# A minibinder for a Cytophagaceae viral A-type inclusion protein

A surface that mixes flexible nonpolar side chains with charged ones poses a double problem: a partner must cover the former without stranding the latter away from water or a countercharge. The site studied here, on the viral A-type inclusion protein from Cytophagaceae, was largely helical, with methionines and histidines lying among acidic residues. All structures and binding effects described here were computed predictions, not experimental findings.

Target sequence: MKKYILGIGLFCLVSACQDAKEKAFDTLNQEVMELHDKIMPKSEQLSNYKSKLDSLAKGPDSVHIKKLQIALDKADQSMMDWMHNFSLDSLDKMDLKNKLAYLSEQITALKNIDQLTDSTLHASKKYIK

Starting binder: NSSSNGRRGAALQGLTDEEKKIARKLLKIVPAHYKIVFDPKADPEVKALAREIAAEILKIFDQ

Backbone model:
């Protein structure tokens, strides 16, 4: 009787830890997707802003305006690169520790893309109605 | 800049502005379908299909 109670207790503790880690994995994946959804509408404006600067890039401020266009391209490329490189197939092959670390890295990467996207749009907005 | 086993970043290099517009429209389908995969309320068969669709889109950029 007492041997079975100790075995059941240890099994429940191990199962609870496993469940908590799987829930953390699901939560981090959803957080990655929420960040992507936040950035995406802003990221889709980068190409439009670049195009709207085309005539000013031929004018007296051309050096500054072309630098803005390069920065807009960089922000757009970083978001495209992120979407290209984020992979569920790679995640599926990782153990849980590495899955959590990978997703944390993706959250950091997306926050950096968000900041770059915001700063380039903000700097360009002065020249665009 | 990836190793030989992850050359997706290299596949996006050298695209014209028009090719980038097309690539962006395709690539955004991938995270949109991953969102379905991670949705705890989604039907398991819909999750499996969403995962397959995302994988097919990524194949376009593998060569």
């Amino acid at each position: 009787m007492k041997k079975y109670i100790l075995g059941i207790g240890l099994f429940c503790l191990v199962s609870a830890c496993q469940d908590a880690k799987e829930k953390a994995f699901d939560t981090l994946n959803q957080e990655v997707m929420e960040l992507h959804d936040k950035i995406m509408p802003k990221s889709e404006q980068l190409s439009n802003y670049k195009s709207k600067l085309d005539s000013l890039a031929k004018g007296p401020d051309s050096v500054h305006i072309k630098k803005l266009q390069i920065a807009l391209d960089k922000a757009d490329q970083s978001m495209m690169d992120w979407m290209h490189n984020f992979s569920l197939d790679s995640l599926d092959k990782m153990d849980l520790k590495n899955k959590l670390a990978y997703l944390s890295e993706q959250i950091t990467a997306l926050k950096n893309i968000d900041q770059l996207t915001d700063s380039t749009l903000h700097a360009s907005k002065k020249y665009i109605k | 800049n990836s190793s030989s086993n992850g050359r997706r970043g290299a596949a996006l290099q050298g695209l014209t502005d028009e090719e980038k517009k097309i690539a962006r429209k395709l690539l955004k389908i991938v995270p949109a379908h991953y969102k379905i995969v991670f949705d705890p309320k989604a039907d398991p068969e819909v999750k499996a299909l969403a995962r397959e669709i995302a994988a097919e889109i990524l194949k376009i950029f593998d060569q």

The 63-residue binder met the target mainly through its first helix, assisted by the second helix and the N-terminal loop. Each variant was made from, and compared with, the best design so far, called the reference.

1. Arg8Tyr + Phe61Thr. The binder's loop residue Arg8 made a backbone hydrogen bond to target His84, against which Phe61 of the second helix also rested. The predicted hold on the target was far looser, and both mutations were dropped. No reliable bound structure emerged, so neither could be singled out, although both altered the surroundings of that histidine.

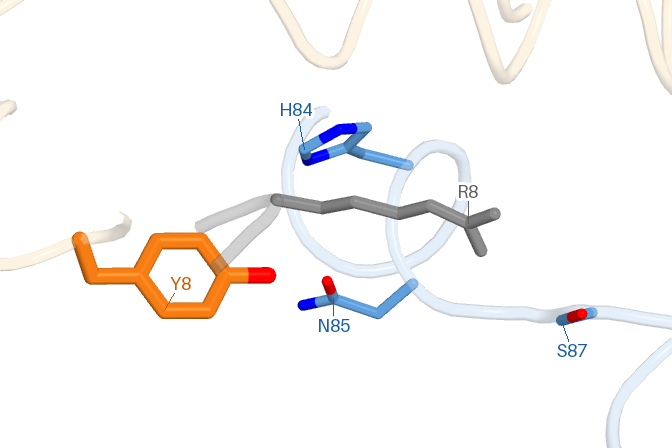
Arg8Tyr laid onto the earlier design's pose near target His84, Asn85 and Ser87, with the old side chain gray, the new one orange and target residues blue. These views use one predicted model apiece and draw its polar contacts as dashes; the text follows the consensus of the predictions, so the two can differ.

2. Leu58Phe. Leu58, in the binder's second helix, also lay against target His84. Predicted affinity was lower than that of the reference. The variant could not be placed with confidence, so crowding by the larger, rigid ring remained only a possible explanation.

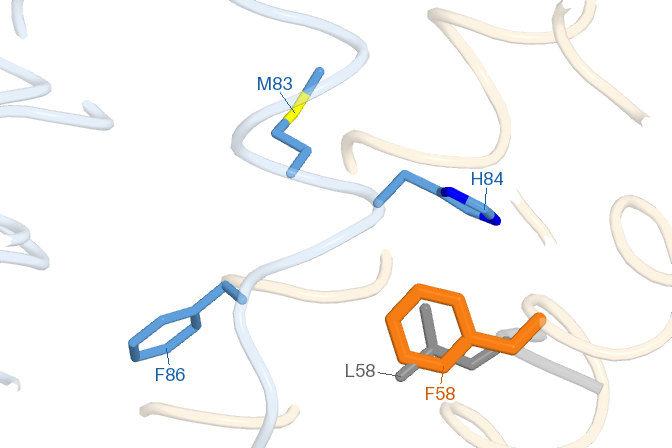
Leu58Phe with target Met83, His84 and Phe86.

3. Phe38His. Phe38, in the binder's first helix, contacted target Asn29 and Leu88. In silico, the mutation looked like a downgrade. The bound geometry was uncertain, but a polar imidazole was plausibly a poorer neighbour for the target's leucine than a hydrocarbon side chain.

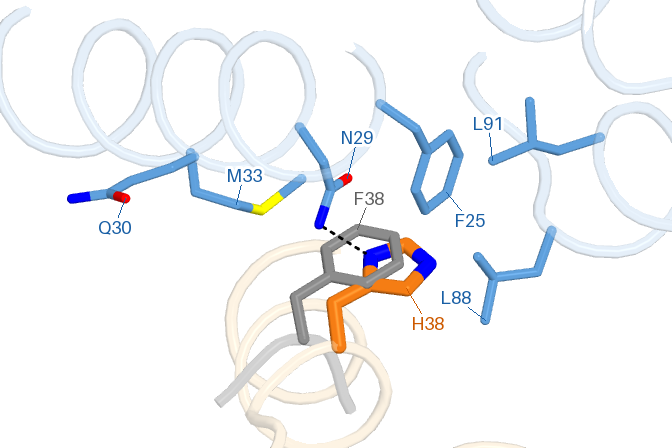
Phe38His with target Asn29, Met33 and Leu88.

4. Pro31Asn + Lys35Asn. In the binder's first helix, Pro31 touched target His36 and Met83, while Lys35 lay along target Met33 and formed a salt bridge with Asp37. The pair was predicted to leave binding about unchanged and was not kept. Asn31 hydrogen-bonded to His36 but lost Met83, and Asn35 retained only Met33. Gains and losses may have cancelled.

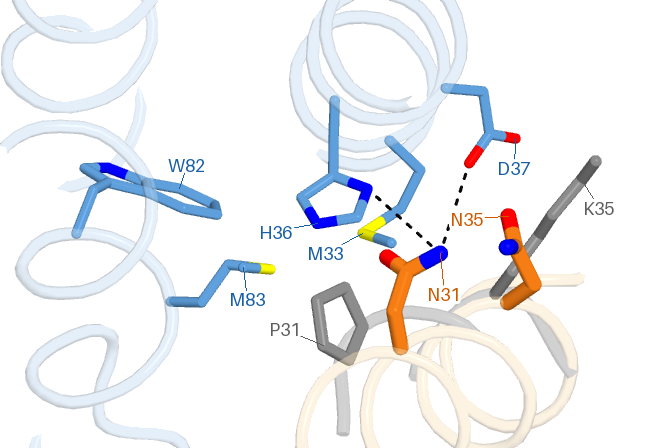
Pro31Asn + Lys35Asn with target Met33, His36, Asp37 and Met83.

5. Arg24Tyr + Pro40Val. Arg24 of the binder's first helix lay across target Met40 and Met80 and paired with Asp76, whereas the binder's loop residue Pro40 had no steady partner. Binding probably deteriorated, according to the prediction, and no dependable complex was obtained. Tyrosine could not have preserved the salt bridge, but an effect of replacing the loop proline could not be excluded.

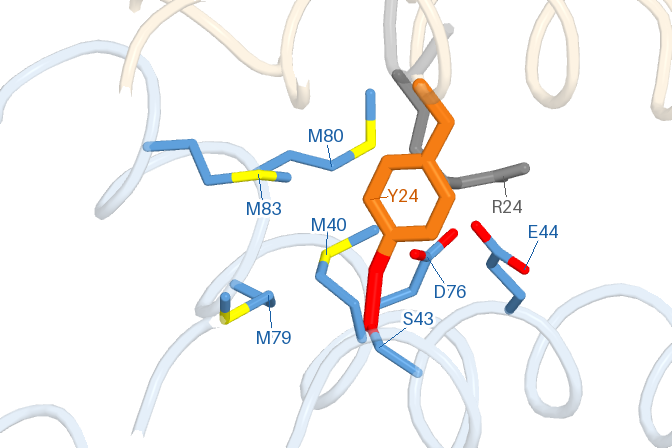
Arg24Tyr with target Met40, Asp76 and Met80.

6. Lys28Met. Lys28, in the binder's first helix, rested on target Met40 and formed a salt bridge with Glu44. The modelled hold was neither appreciably tighter nor looser, and the reference stood. Methionine kept the Met40 contact without the charge, suggesting that the ion pair brought little net benefit, as is common where water competes for both partners.

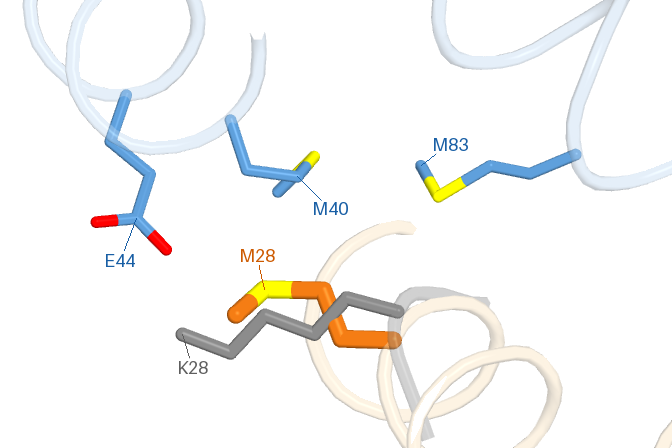
Lys28Met with target Met40, Glu44 and Met83.

7. Lys28Met + Pro31Ile. The binder's Lys28 contacted target Met40 and Glu44, and its Pro31 met target His36 and Met83. Predicted affinity was far higher, and this variant became the reference. Met28 stayed on Met40, while Ile31 kept the proline's partners and also reached target Met33. Elsewhere, binder Phe38 gained contact with target Phe86, and binder Tyr34 lost its hydrogen bond to the backbone of target Leu88. Because Lys28Met alone had been neutral, the gain pointed to Pro31Ile, at least alongside Met28. Isoleucine probably filled the space between the methionines better, and it restored a backbone NH that may have steadied the helix.

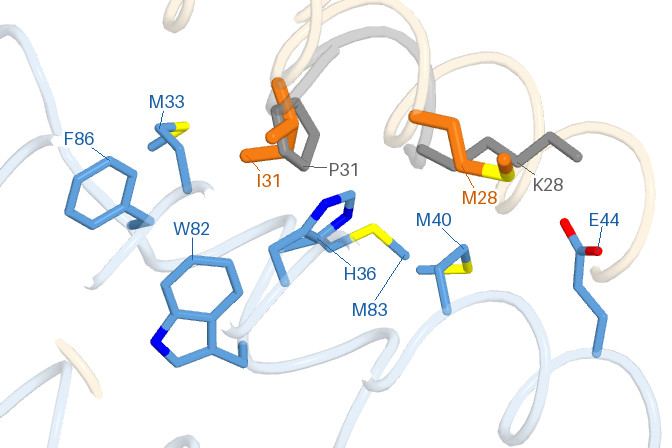
Lys28Met + Pro31Ile with target Met33, His36, Met40 and Met83.

8. Arg51Ile. From the binder's second helix, Arg51 leaned on target Leu88 and paired with Asp92. Computationally, the mutation appeared to be a step down. Ile51 only grazed Leu88, and a new salt bridge between binder Lys20 and target Asp73 did not make up the difference. The position seemed to need arginine's reach, its charge or both.

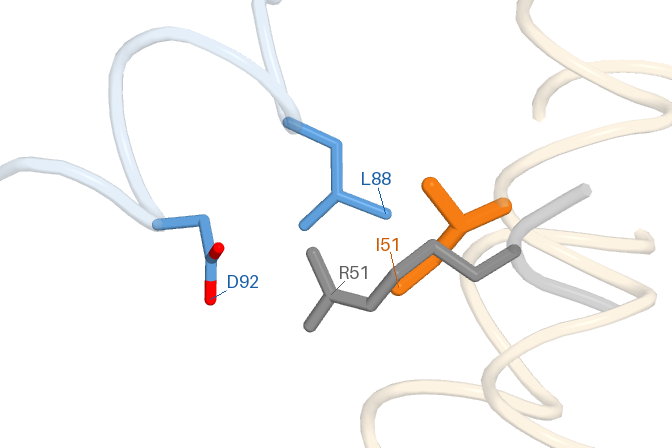
Arg51Ile with target Leu88 and Asp92.

9. Leu12Asn. In the reference, the binder's loop residue Leu12 nestled against target Met80, Asp81 and His84. The mutation was predicted to make a poorer binder. Asn12 found no lasting contact, and binder Arg8 lost its backbone hydrogen bond to His84. A small polar amide apparently could not anchor the loop as leucine had.

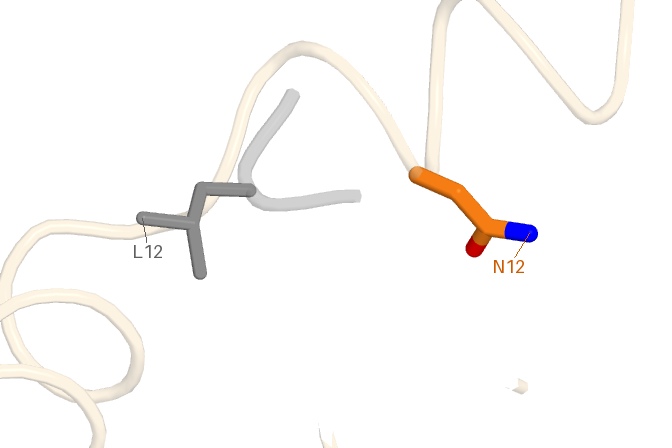
Leu12Asn, with the old binder laid onto the new pose and no target residue near enough to draw.

10. Leu12Arg. The same binder leucine, seated on target Met80, Asp81 and His84, was exchanged for a long cation. By the prediction, binding probably weakened. Arg12 merely brushed His84 and formed no salt bridge with Asp81, and the backbone bond from binder Arg8 was again lost. Nonpolar fit seemed to matter more here than complementary charge.

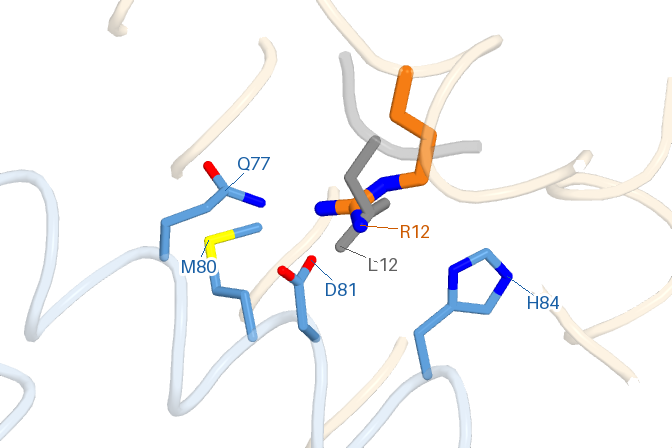
Leu12Arg with target Gln77, Met80, Asp81 and His84.

11. Leu12His + Phe38Tyr. Binder Leu12 covered the patch around target Met80, while binder Phe38 touched target Asn29, Met33, Phe86 and Leu88. The computed hold was looser. His12 had no stable partner, and Tyr38 kept Asn29 but traded its other neighbours for target Phe25 and Leu91. Both mutations added polarity at largely nonpolar contacts, and either could have been responsible.

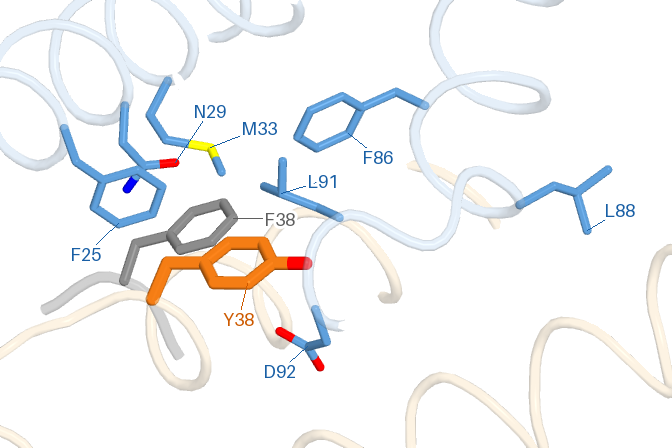
Phe38Tyr with target Phe25, Asn29, Leu88 and Leu91.

12. Ser2Ala. Ser2, near the binder's N-terminus, had no persistent contact with the target. Predicted affinity was similar, and the mutation was not retained. Alanine was equally unengaged, so the hydroxyl presumably mattered little to recognition.

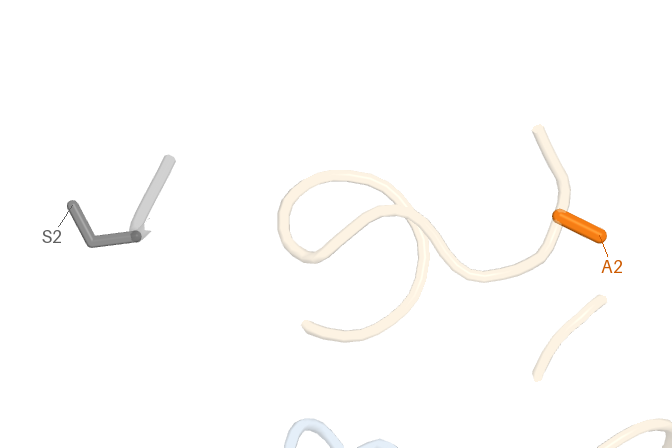
Ser2Ala, with the old binder laid onto the new pose and no target residue within drawing range.

13. Arg8Leu. In the reference, binder Arg8 lay against target His84 and Asn85, with hydrogen bonds to both that involved backbone atoms. In silico, the exchange looked like a wash, and arginine stayed. Leu8 touched the same residues without those bonds, suggesting that they were dispensable or offset by nonpolar contact.

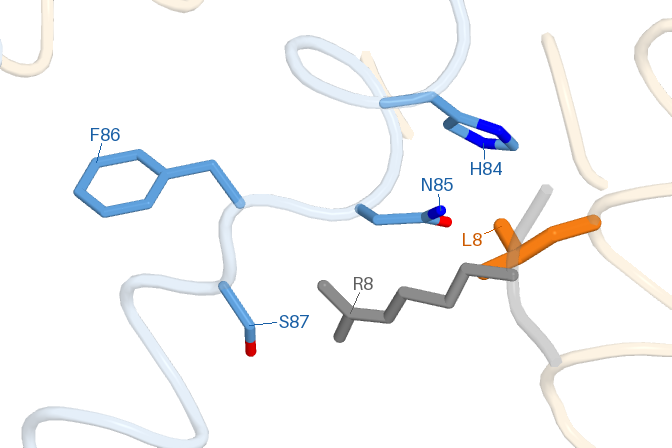
Arg8Leu with target His84, Asn85, Phe86 and Ser87.

14. Asn5Ser. The binder's loop residue Asn5 had no regular partner on the target. The mutation was predicted to leave binding essentially unchanged and was not adopted. Ser5 likewise made no steady contact. The backbone bond from binder Arg8 to target His84 disappeared, a further sign that its loss alone did not explain the results at position 12.

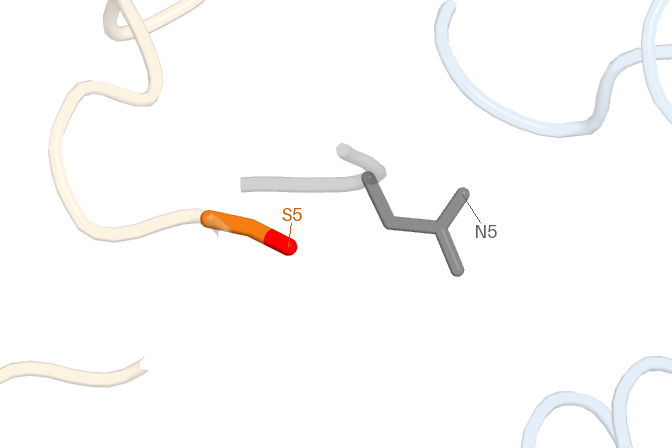
Asn5Ser, with the old binder laid onto the new pose and no target residue close enough to show.

15. Lys20Val. Lys20, in the binder's first helix, lightly touched target Asp73, Gln77 and Met80. In the modelled variant, binding probably deteriorated. Val20 settled against Met80, while binder Arg24 gained contact with target Met40 but lost a hydrogen bond to target Ser43. These contacts did not clearly explain the result. Removing a positive charge near an acidic surface, or valine's low helix propensity, may have contributed.

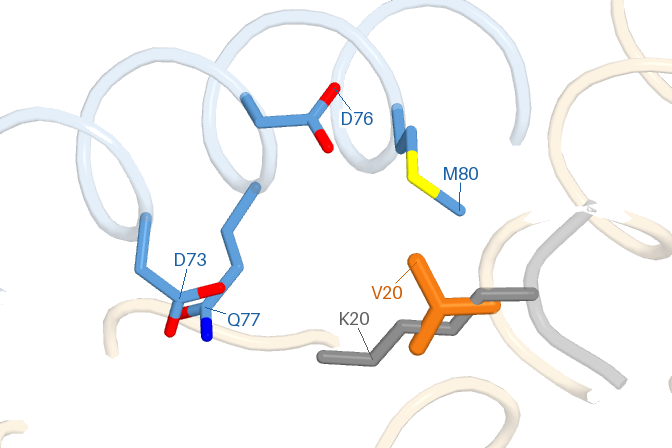
Lys20Val with target Asp73, Asp76, Gln77 and Met80.

16. Leu12His + Met28Leu. Binder Leu12 sat on target Met80, Asp81 and His84, and binder Met28 on target Met40. The predicted hold loosened. Leu28 preserved the Met40 contact, while His12 touched Met80 and hydrogen-bonded to target Gln77 and Asp81 but gave up His84. The new bonds may not have repaid the cost of removing water from polar groups, although the effect of Met28Leu was not isolated.

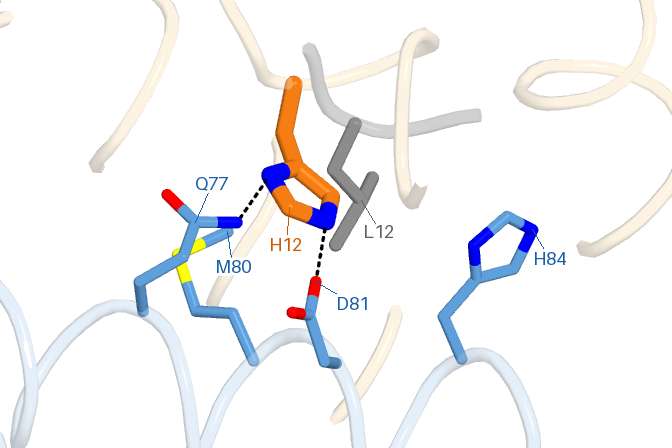
Leu12His with target Gln77, Met80, Asp81 and His84.

17. Phe38Leu. The ring of binder Phe38 lay among target Asn29, Met33, Phe86 and Leu88. Predicted affinity was higher, and the variant became the reference. Leu38 touched only Asn29 and Leu88, but binder Arg24 regained target Met40, and binder Arg51 added a salt bridge to target Asp89. Unlike histidine or tyrosine, leucine kept the position wholly nonpolar, and its smaller size may have let the surrounding interface settle more favorably.

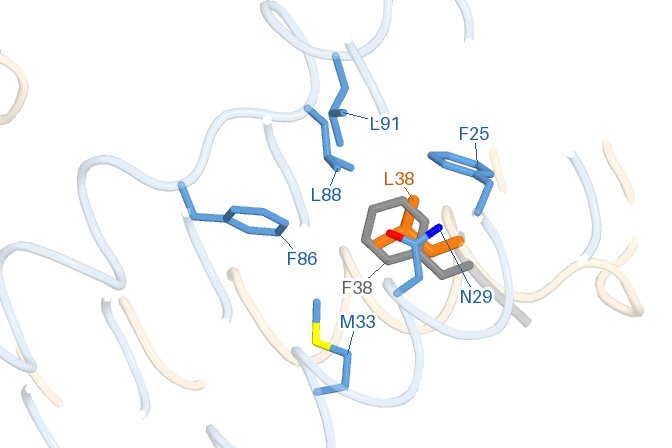
Phe38Leu with target Asn29, Met33, Phe86 and Leu88.

The best design overall carried Lys28Met + Pro31Ile + Phe38Leu and was predicted to bind far better than the starting binder, with a confidently modelled interface.

Final binder: NSSSNGRRGAALQGLTDEEKKIARKLLMIVIAHYKIVLDPKADPEVKALAREIAAEILKIFDQ

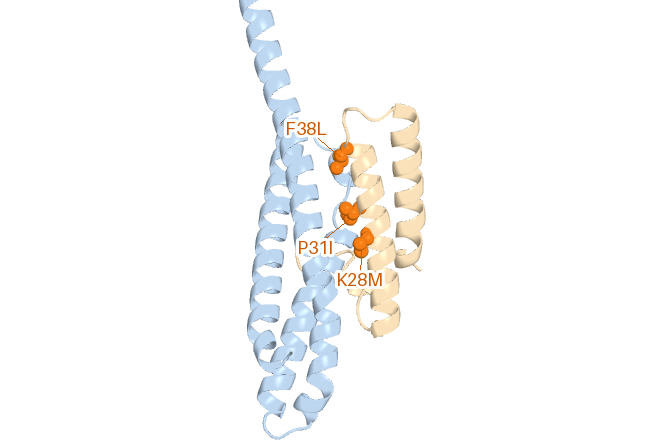
The whole final complex, with the target pale blue, the binder pale orange and the side chains that differ from the start as orange spheres.

The predictions favored a binder whose first helix presented a nonpolar face: Leu27 on target Met80, Met83 and His84, Ile31 among target Met33, His36 and Met83, and Tyr34, Val37 and Leu38 around target Leu88. Branched aliphatic side chains did best at binder positions 31 and 38 and at loop position 12, whereas position 28 accepted lysine or methionine against target Met40. Long cations complemented this face, with binder Arg24 paired to target Asp76, Lys35 to Asp37, and Arg51 to Asp89 and Asp92, although of these only Arg51 was tested alone.

The predictions disfavored polar replacements at binder positions 12 and 38, short nonpolar replacements for Lys20 or Arg51, and phenylalanine at position 58. The paired mutations that removed Arg24 or Phe61 argued, less directly, for keeping both, while the substitutions at positions 2 and 5 and leucine at position 8 offered no clear predicted gain.